# Fitting a helical minibinder to ribosomal protein uL10

A binder at this site has to cover a long stretch of hydrophobic side chains while accommodating the charged and polar groups around it. The target is the large ribosomal subunit protein uL10 from Candidatus Curtissbacteria. All structures and binding effects described here are computed, and none has been measured.

Target sequence: MDKPKKTNLELKKEKVLEIAKKVEKAKTIVFANYHGLSASQISELREKVKEGGGELIVAKNTLISRAMSINHLPVTTNQLAGPTATLLAYEDEIAPIKKAADSAKNLDFPKFKFGFFGRDFLDMEAVENLAKILPKEVLQAKVVGSLSSPIYGIVGVLSANIRNLISVLDQKAKAN

Starting binder: SERERKELERMLSEMQPQQAELSKALDAFRRNNPDPEIERKAESALQVIKVVIAYLERQIKENQ

Structure prediction before any mutation:
């Protein structure tokens, strides 16, 4: 034998370091509940996320928590609670998230929990809103195509929603 | 292309002032009446716009 068999502890440590290396490379990290998905549905989700330039990891929550801690992004197992998939976006900050959300259209799951953009926290609502943002290919087509396309309308709706929120905040700040 | 870059720059020029204005409005709101529900929604919106701005900046750089 060229080397001895690894212990369970050594295998867990190697897995944590493997995950930590991937977390370090990712621009965006999202945790999602995958409860009730079949093995074939998880495989399909994994392929969709890969198409977007990301990766889907299914591992024990304690291993994920340790890997996040190594990257100075501490996440407790209580925050992860339940069956959790870890979605990593490597190149495109948004596309893997959108691919995962599109897979969920006809399903109750996956459901987003929260995430990180770099070191910035993303709550569930932020992750869901990011999933609605236009992909790169559509934005580039808009430069060539029609300004009346419904796809440009989605970007406009995001901008309008932010303006409405600013107005609400300003009105509430005046009220005592 | 140049045309693609200009459209991306137009979108970025729309989103950057919104980030600053939302942050300012949230700070004023916190000083006067911290409603946790409204504060959370504003913080969530700030989280989204940070990612969108970074996305647009990368797209512009890749089209140079």
């Amino acid at each position: 034998m060229d080397k001895p068999k690894k212990t369970n502890l050594e295998l867990k440590k190697e897995k944590v370091l493997e995950i930590a290396k991937k977390v370090e490379k990712a621009k965006t990290i999202v945790f999602a509940n995958y409860h009730g998905l079949s093995a074939s549905q998880i495989s399909e989700l994994r392929e969709k996320v890969k198409e977007g330039g990301g990766e889907l990891i299914v591992a024990k929550n304690t291993l994920i928590s340790r890997a996040m801690s190594i990257n100075h992004l501490p996440v407790t197992t209580n925050q992860l609670a339940g069956p959790t998939a870890t979605l990593l976006a490597y190149e495109d900050e948004i596309a893997p998230i959108k691919k995962a959300a599109d897979s969920a259209k006809n399903l109750d799951f996956p459901k987003f929990k929260f995430g990180f953009f770099g070191r910035d926290f993303l709550d569930m609502e932020a992750v869901e809103n990011l999933a609605k943002i236009l992909p790169k290919e559509v934005l580039q087509a808009k430069v060539v195509g029609s300004l009346s396309s419904p796809i440009y309308g989605i970007v406009g709706v995001l901008s309008a929603n932010i303006r409405n929120l600013i107005s609400v905040l300003d009105q509430k700040a005046k009220a005592n | 292309s140049e045309r693609e870059r200009k459209e991306l720059e137009r979108m970025l020029s729309e989103m950057q002032p919104q980030q600053a204005e939302l942050s300012k409005a949230l700070d004023a709101f916190r000083r006067n009446n911290p409603d946790p529900e409204i504060e959370r929604k504003a913080e969530s919106a700030l989280q989204v716009i940070k990612v969108v701005i970074a996305y647009l900046e990368r797209q512009i750089k890749e089209n140079q």

The binder has two helices and 64 residues, so any higher residue number belongs to the target. Helix 1 runs along the target from Q140 to A173, while helix 2 reaches across to F117, A126 and the acidic pair D92 and E93. Each trial mutates the incumbent, the best design so far, and is judged against it.

## 1. A42K

A42K is predicted to impair binding. The helix 2 alanine only grazes target L165 and L169, and the lysine variant cannot be placed reliably. A long, charged side chain probably suits these leucines poorly. The starting design remains the incumbent.

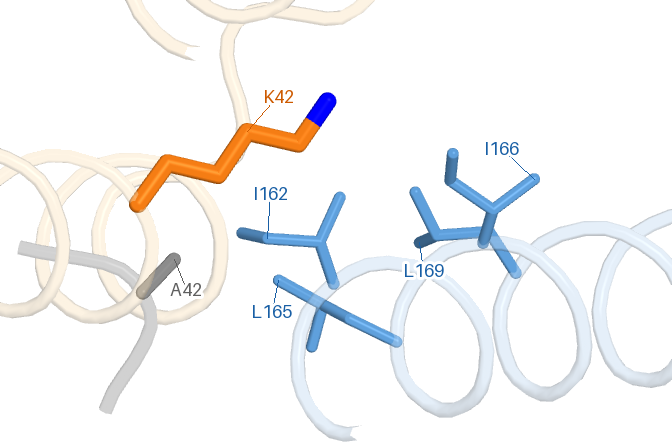
A42K is shown with the old side chain in gray, the new one in orange, and target I162, L165, I166 and L169 in blue. Dashes in these pictures mark polar contacts in a single prediction; the text follows the consensus of the predictions, so the two can differ.

## 2. A25V and R58K

The A25V/R58K variant has severely impaired predicted binding and is dropped. Binder A25 rests against target L169, while binder R58 forms salt bridges with D92 and E93. Valine may crowd the leucine, or lysine may replace arginine's broad guanidinium group poorly; the variant's uncertain pose cannot tell us which.

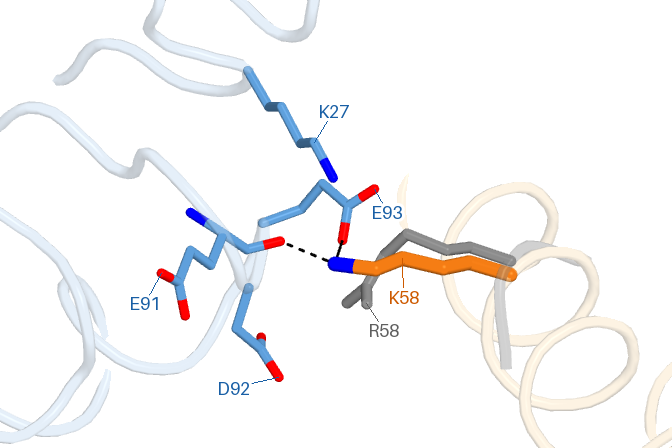
R58K is shown with target K27, E91, D92 and E93.

## 3. R3K, E7K and K50E

Following R3K, E7K and K50E, the binder is expected to bind far less tightly, so none is kept. Binder R3 has no stable partner, E7 lies against target V143, and K50 brushes target F117 and D120. No convincing complex emerges, though repulsion between E50 and D120 is one possible cause.

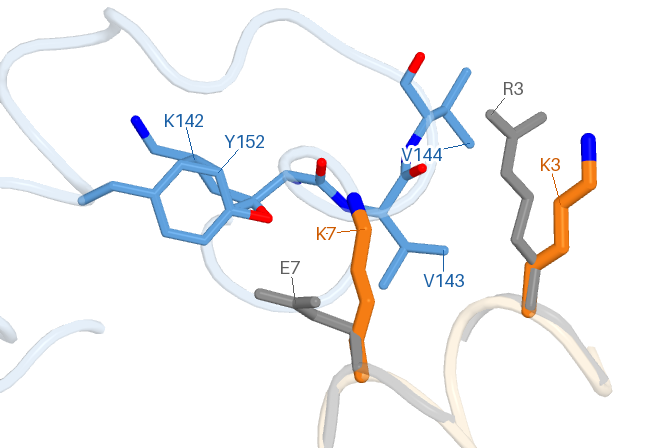
E7K and R3K are overlaid on the earlier design's pose, with target K142, V143, V144 and Y152.

## 4. E7K, L26Q and R40M

Once E7K, L26Q and R40M are made, the modelled interaction is undermined, and the incumbent stands. Binder position 7 loses target V143, while Q26 only skims L169, as leucine does. Neutral M40 cannot keep arginine's salt bridge to target E125, which plausibly contributes.

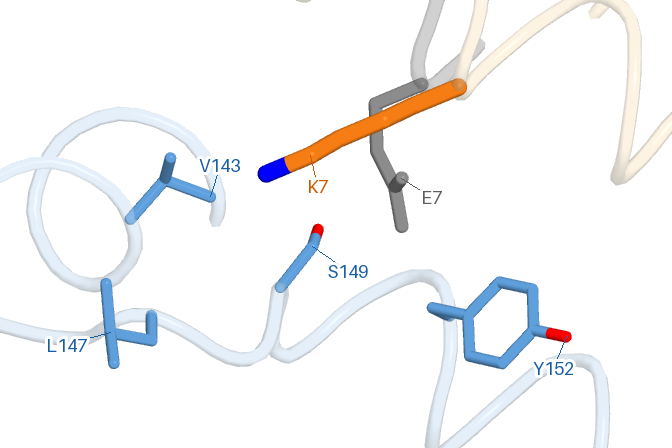
E7K is shown with target V143, L147, S149 and Y152.

## 5. E7L and Q59E

E7L and Q59E together impair predicted binding and are set aside. Locally both look attractive: binder L7 adds target I151 and Y152, and E59 gains a salt bridge to K136. However, E59 also approaches acidic D92, and binder M11 and E21 lose their packing on Y152 and I166, respectively. These costs may outweigh the gains.

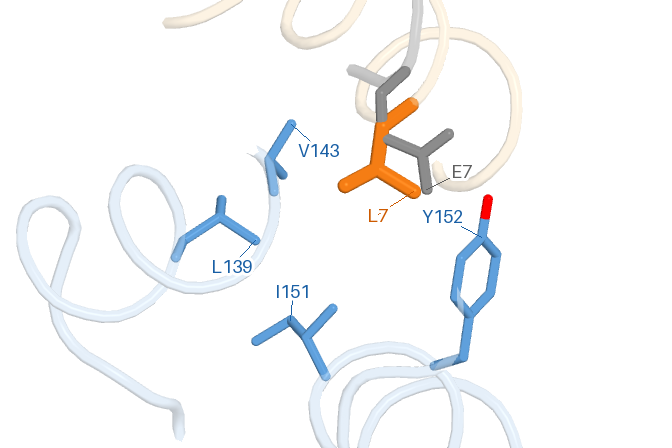
E7L is shown with target L139, V143, I151 and Y152.

## 6. E4Q, E21W and R58K

The E4Q/E21W/R58K variant is much worse in computed binding and is discarded. In the incumbent, E4 meets target Q140 and V143, E21 lies on I166 near like-charged D170, and R58 pairs with D92 and E93. The variant has no dependable pose. R58K is again a suspect, but is not isolated.

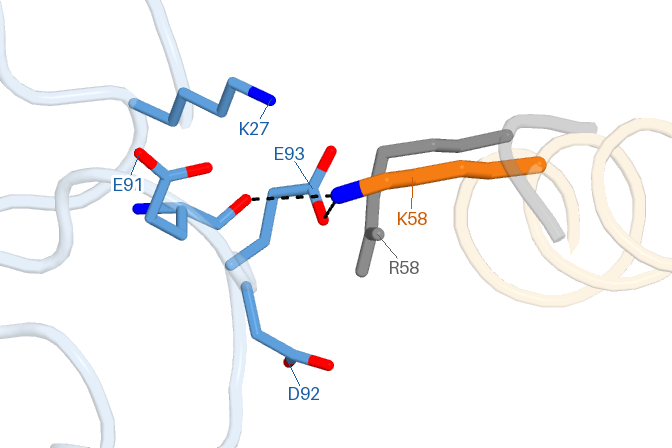
R58K is shown with target K27, E91, D92 and E93.

## 7. K50M and V51T

Following K50M and V51T, predicted binding is far weaker, and neither is retained. Binder K50 is peripheral, but V51 nestles among target I94, F117 and L130. Threonine has valine's shape with a hydroxyl replacing a methyl, so burying that polar group may be costly. The variant's placement is too uncertain to confirm this.

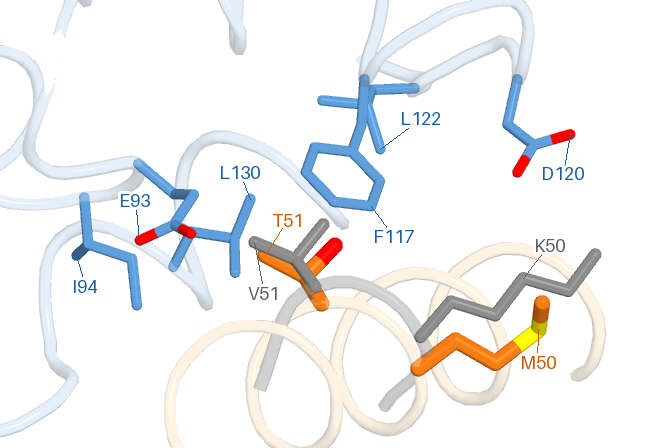
V51T and K50M are overlaid on the earlier design's pose, with target I94, F117, D120 and L130.

## 8. A28M, S44K and K50H

With A28M, S44K and K50H in place, the modelled interaction is badly undermined. Binder A28 and K50 make only glancing contacts, whereas S44 hydrogen-bonds to target D123 and the A126 backbone. Lysine may be too long for that niche, although there is no trustworthy pose to inspect. The starting design still stands.

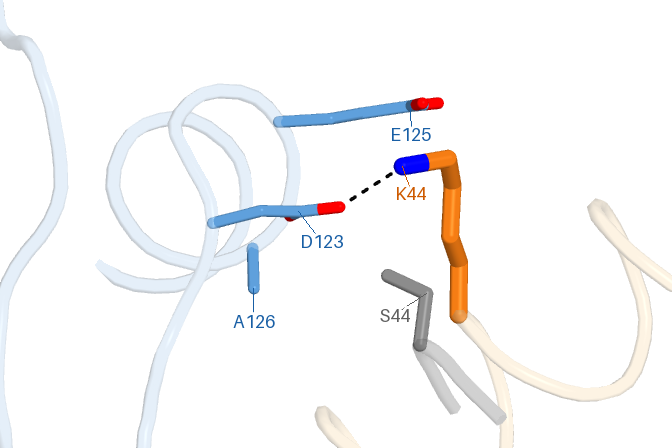
S44K is shown with target D123, E125 and A126.

## 9. I38L, A45M and Y55M

I38L, A45M and Y55M improve predicted binding, and all three enter the incumbent. On helix 2, A45 scarcely reaches target L165, but methionine spans L158, I162 and L165. Binder position 38 shifts from K172 to V168 and L169, while position 55 keeps I94 and trades L139 for E93 and I151. Fuller hydrophobic coverage is the likely benefit, though no single mutation can take the credit.

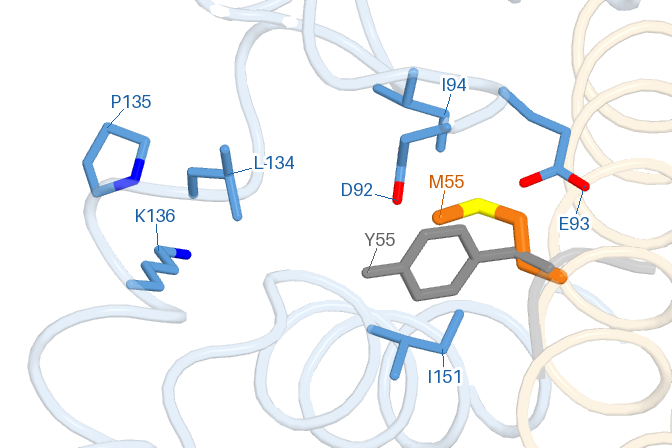
Y55M is shown with target E93, I94, L134, K136 and I151.

## 10. L38M, R40E and Q47H

The L38M/R40E/Q47H variant has impaired predicted binding and is not kept. Binder M38 adds target K172, but reversing the charge at position 40 removes the E125 salt bridge. H47 retains A126 while losing L122 and glutamine's hydrogen bond to the D123 backbone. The extra packing apparently cannot compensate.

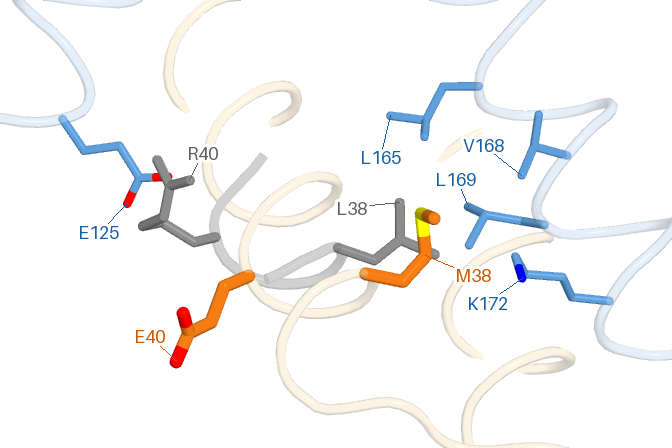
L38M and R40E are shown with target E125, V168, L169 and K172.

## 11. E21V and V52D

Following E21V and V52D, the binder is expected to hold the target much less tightly, leaving the incumbent unchanged. Binder E21 hardly meets target I166, but V52 sits against I151, I154 and L158. Desolvating a carboxylate there would be expensive, which may explain why no reliable pose is found.

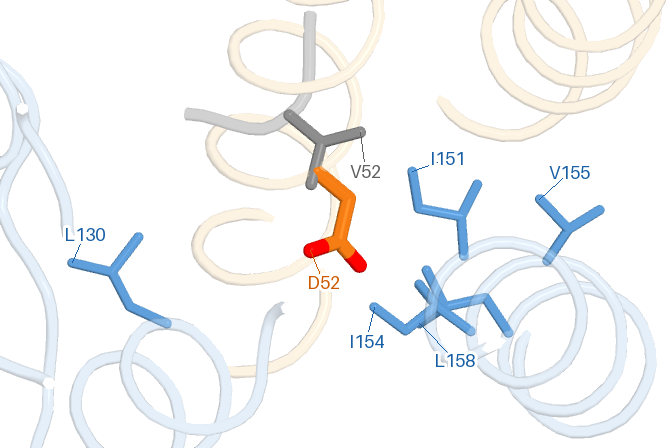
V52D is shown with target L130, I151, I154, V155 and L158.

## 12. L8M and L56F

Once L8M and L56F are made, the computed interaction weakens, and both are dropped. Binder position 8 lets go of target Y152, and F56 keeps V155 but loses I151. The hydrogen bond from binder E14 to S159 also disappears, suggesting that even hydrophobic replacements can disturb how the helices sit.

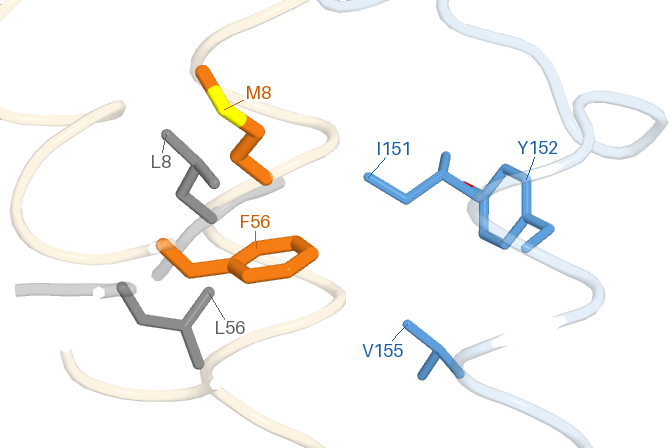
L56F and L8M are shown with target I151, Y152 and V155.

## 13. L26W and L56W

L26W and L56W sharply impair predicted binding and are rejected. Binder W26 meets target L169 more fully than leucine does, but W56 loses both I151 and V155. Helix 1 gains contacts at E4 and E7 while shedding others at M11, E14 and M15. As with phenylalanine, an aromatic ring may fit position 56 poorly.

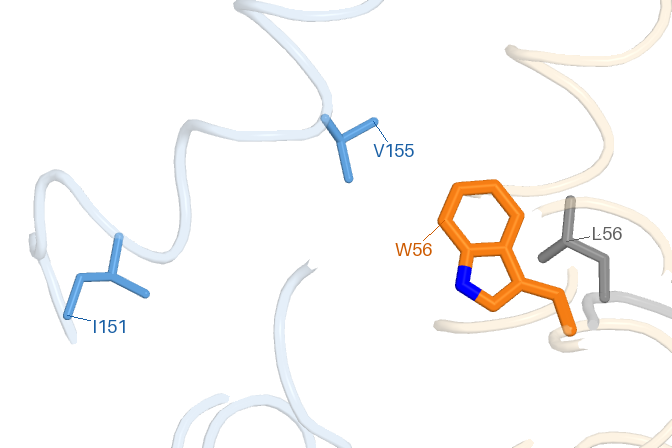
L56W is shown with target I151 and V155.

## 14. Q18H and S44T

The Q18H/S44T variant shows improved predicted binding and becomes the incumbent. Binder H18 gives up glutamine's bond to the target S159 backbone, but still hydrogen-bonds to that serine and adds packing on R163. T44 preserves the D123 hydrogen bond and extends its packing from E125 to D123 and A126. Either may help by adding surface around an existing polar contact.

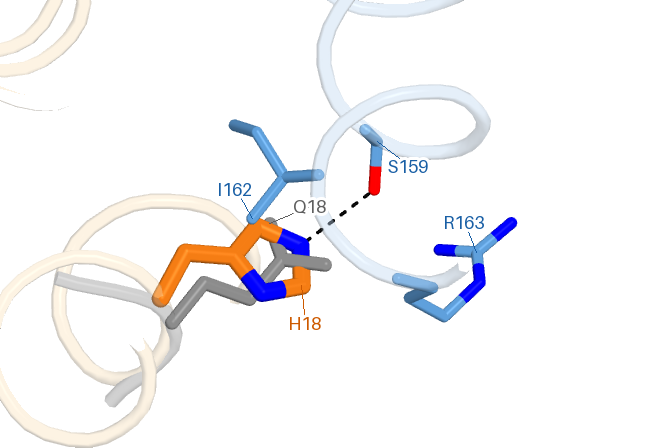
Q18H is shown with target S159, I162 and R163.

## 15. K41Q and Q47D

Following K41Q and Q47D, binding is predicted to be far weaker, so neither carries forward. Binder position 41 remains marginal beside target L165. D47, however, loses glutamine's contacts with L122, A126 and the D123 backbone. Aspartate is shorter, lacks the amide donor and brings negative charge to an acidic region, making it the likelier cause.

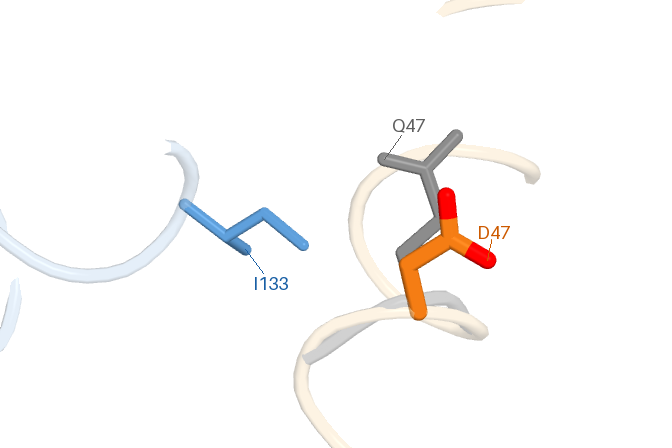
Q47D is shown with target I133, the old binder overlaid on the new pose.

## 16. F29L

Once F29L is made, the modelled interaction is strengthened, and the mutation is kept. Near the end of helix 1, leucine retains target K172 and exchanges L169 for A173. Binder loop residues N33 and D35 now reach K172, the latter through a salt bridge, although Q59 loses a hydrogen bond to S149. The smaller side chain may let the loop settle closer.

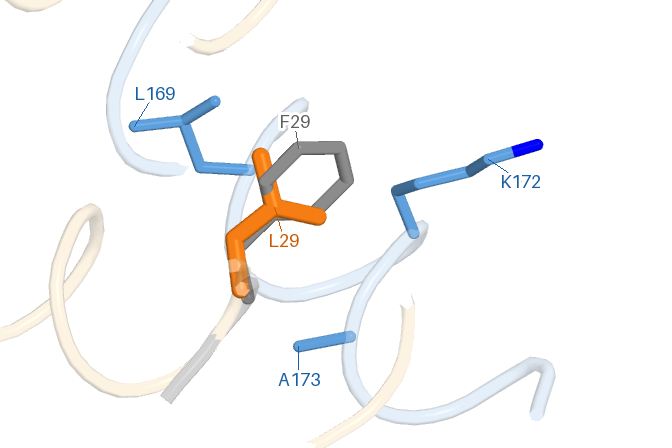
F29L is shown with target L169, K172 and A173.

## The final design and what the target wants

The best design carries Q18H, F29L, I38L, S44T, A45M and Y55M. It has a confidently modelled interface and is predicted to bind far better than the start.

Final binder: SERERKELERMLSEMQPHQAELSKALDALRRNNPDPELERKAETMLQVIKVVIAMLERQIKENQ

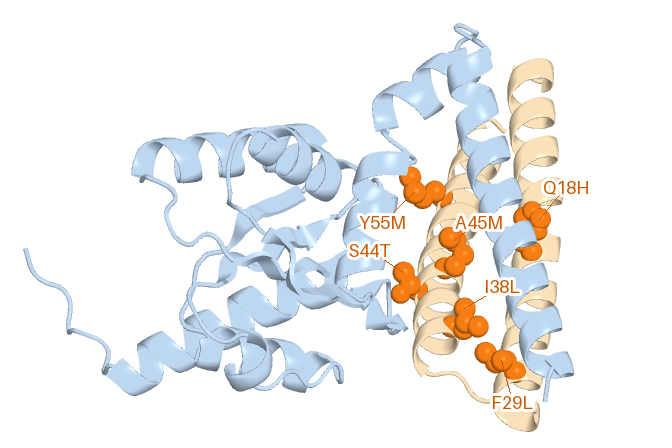
The final complex shows the target in pale blue, the binder in pale orange, and side chains that differ from the start as orange spheres.

The predictions favor a largely aliphatic binding face. Binder M11, M15, L22, M45 and I49 cover the target from Y152 to I166, while V48, V51, V52 and M55 cover the patch around I94, F117, L130 and L134. Leucines at 29 and 38, together with D35, gather around target K172.

Around this core, they favor polar groups of suitable reach: histidine at 18 for S159, threonine at 44 for D123, glutamine at 47 for the D123 backbone, and arginines at 40 for E125 and at 58 for D92 and E93.

They disfavor polar residues at binder positions 51 and 52, aromatics at 56, lysine at 42 or 44, and replacement of R40, Q47 or R58. Of these, only A42K is tested alone, so the other warnings are inferences from combined mutations.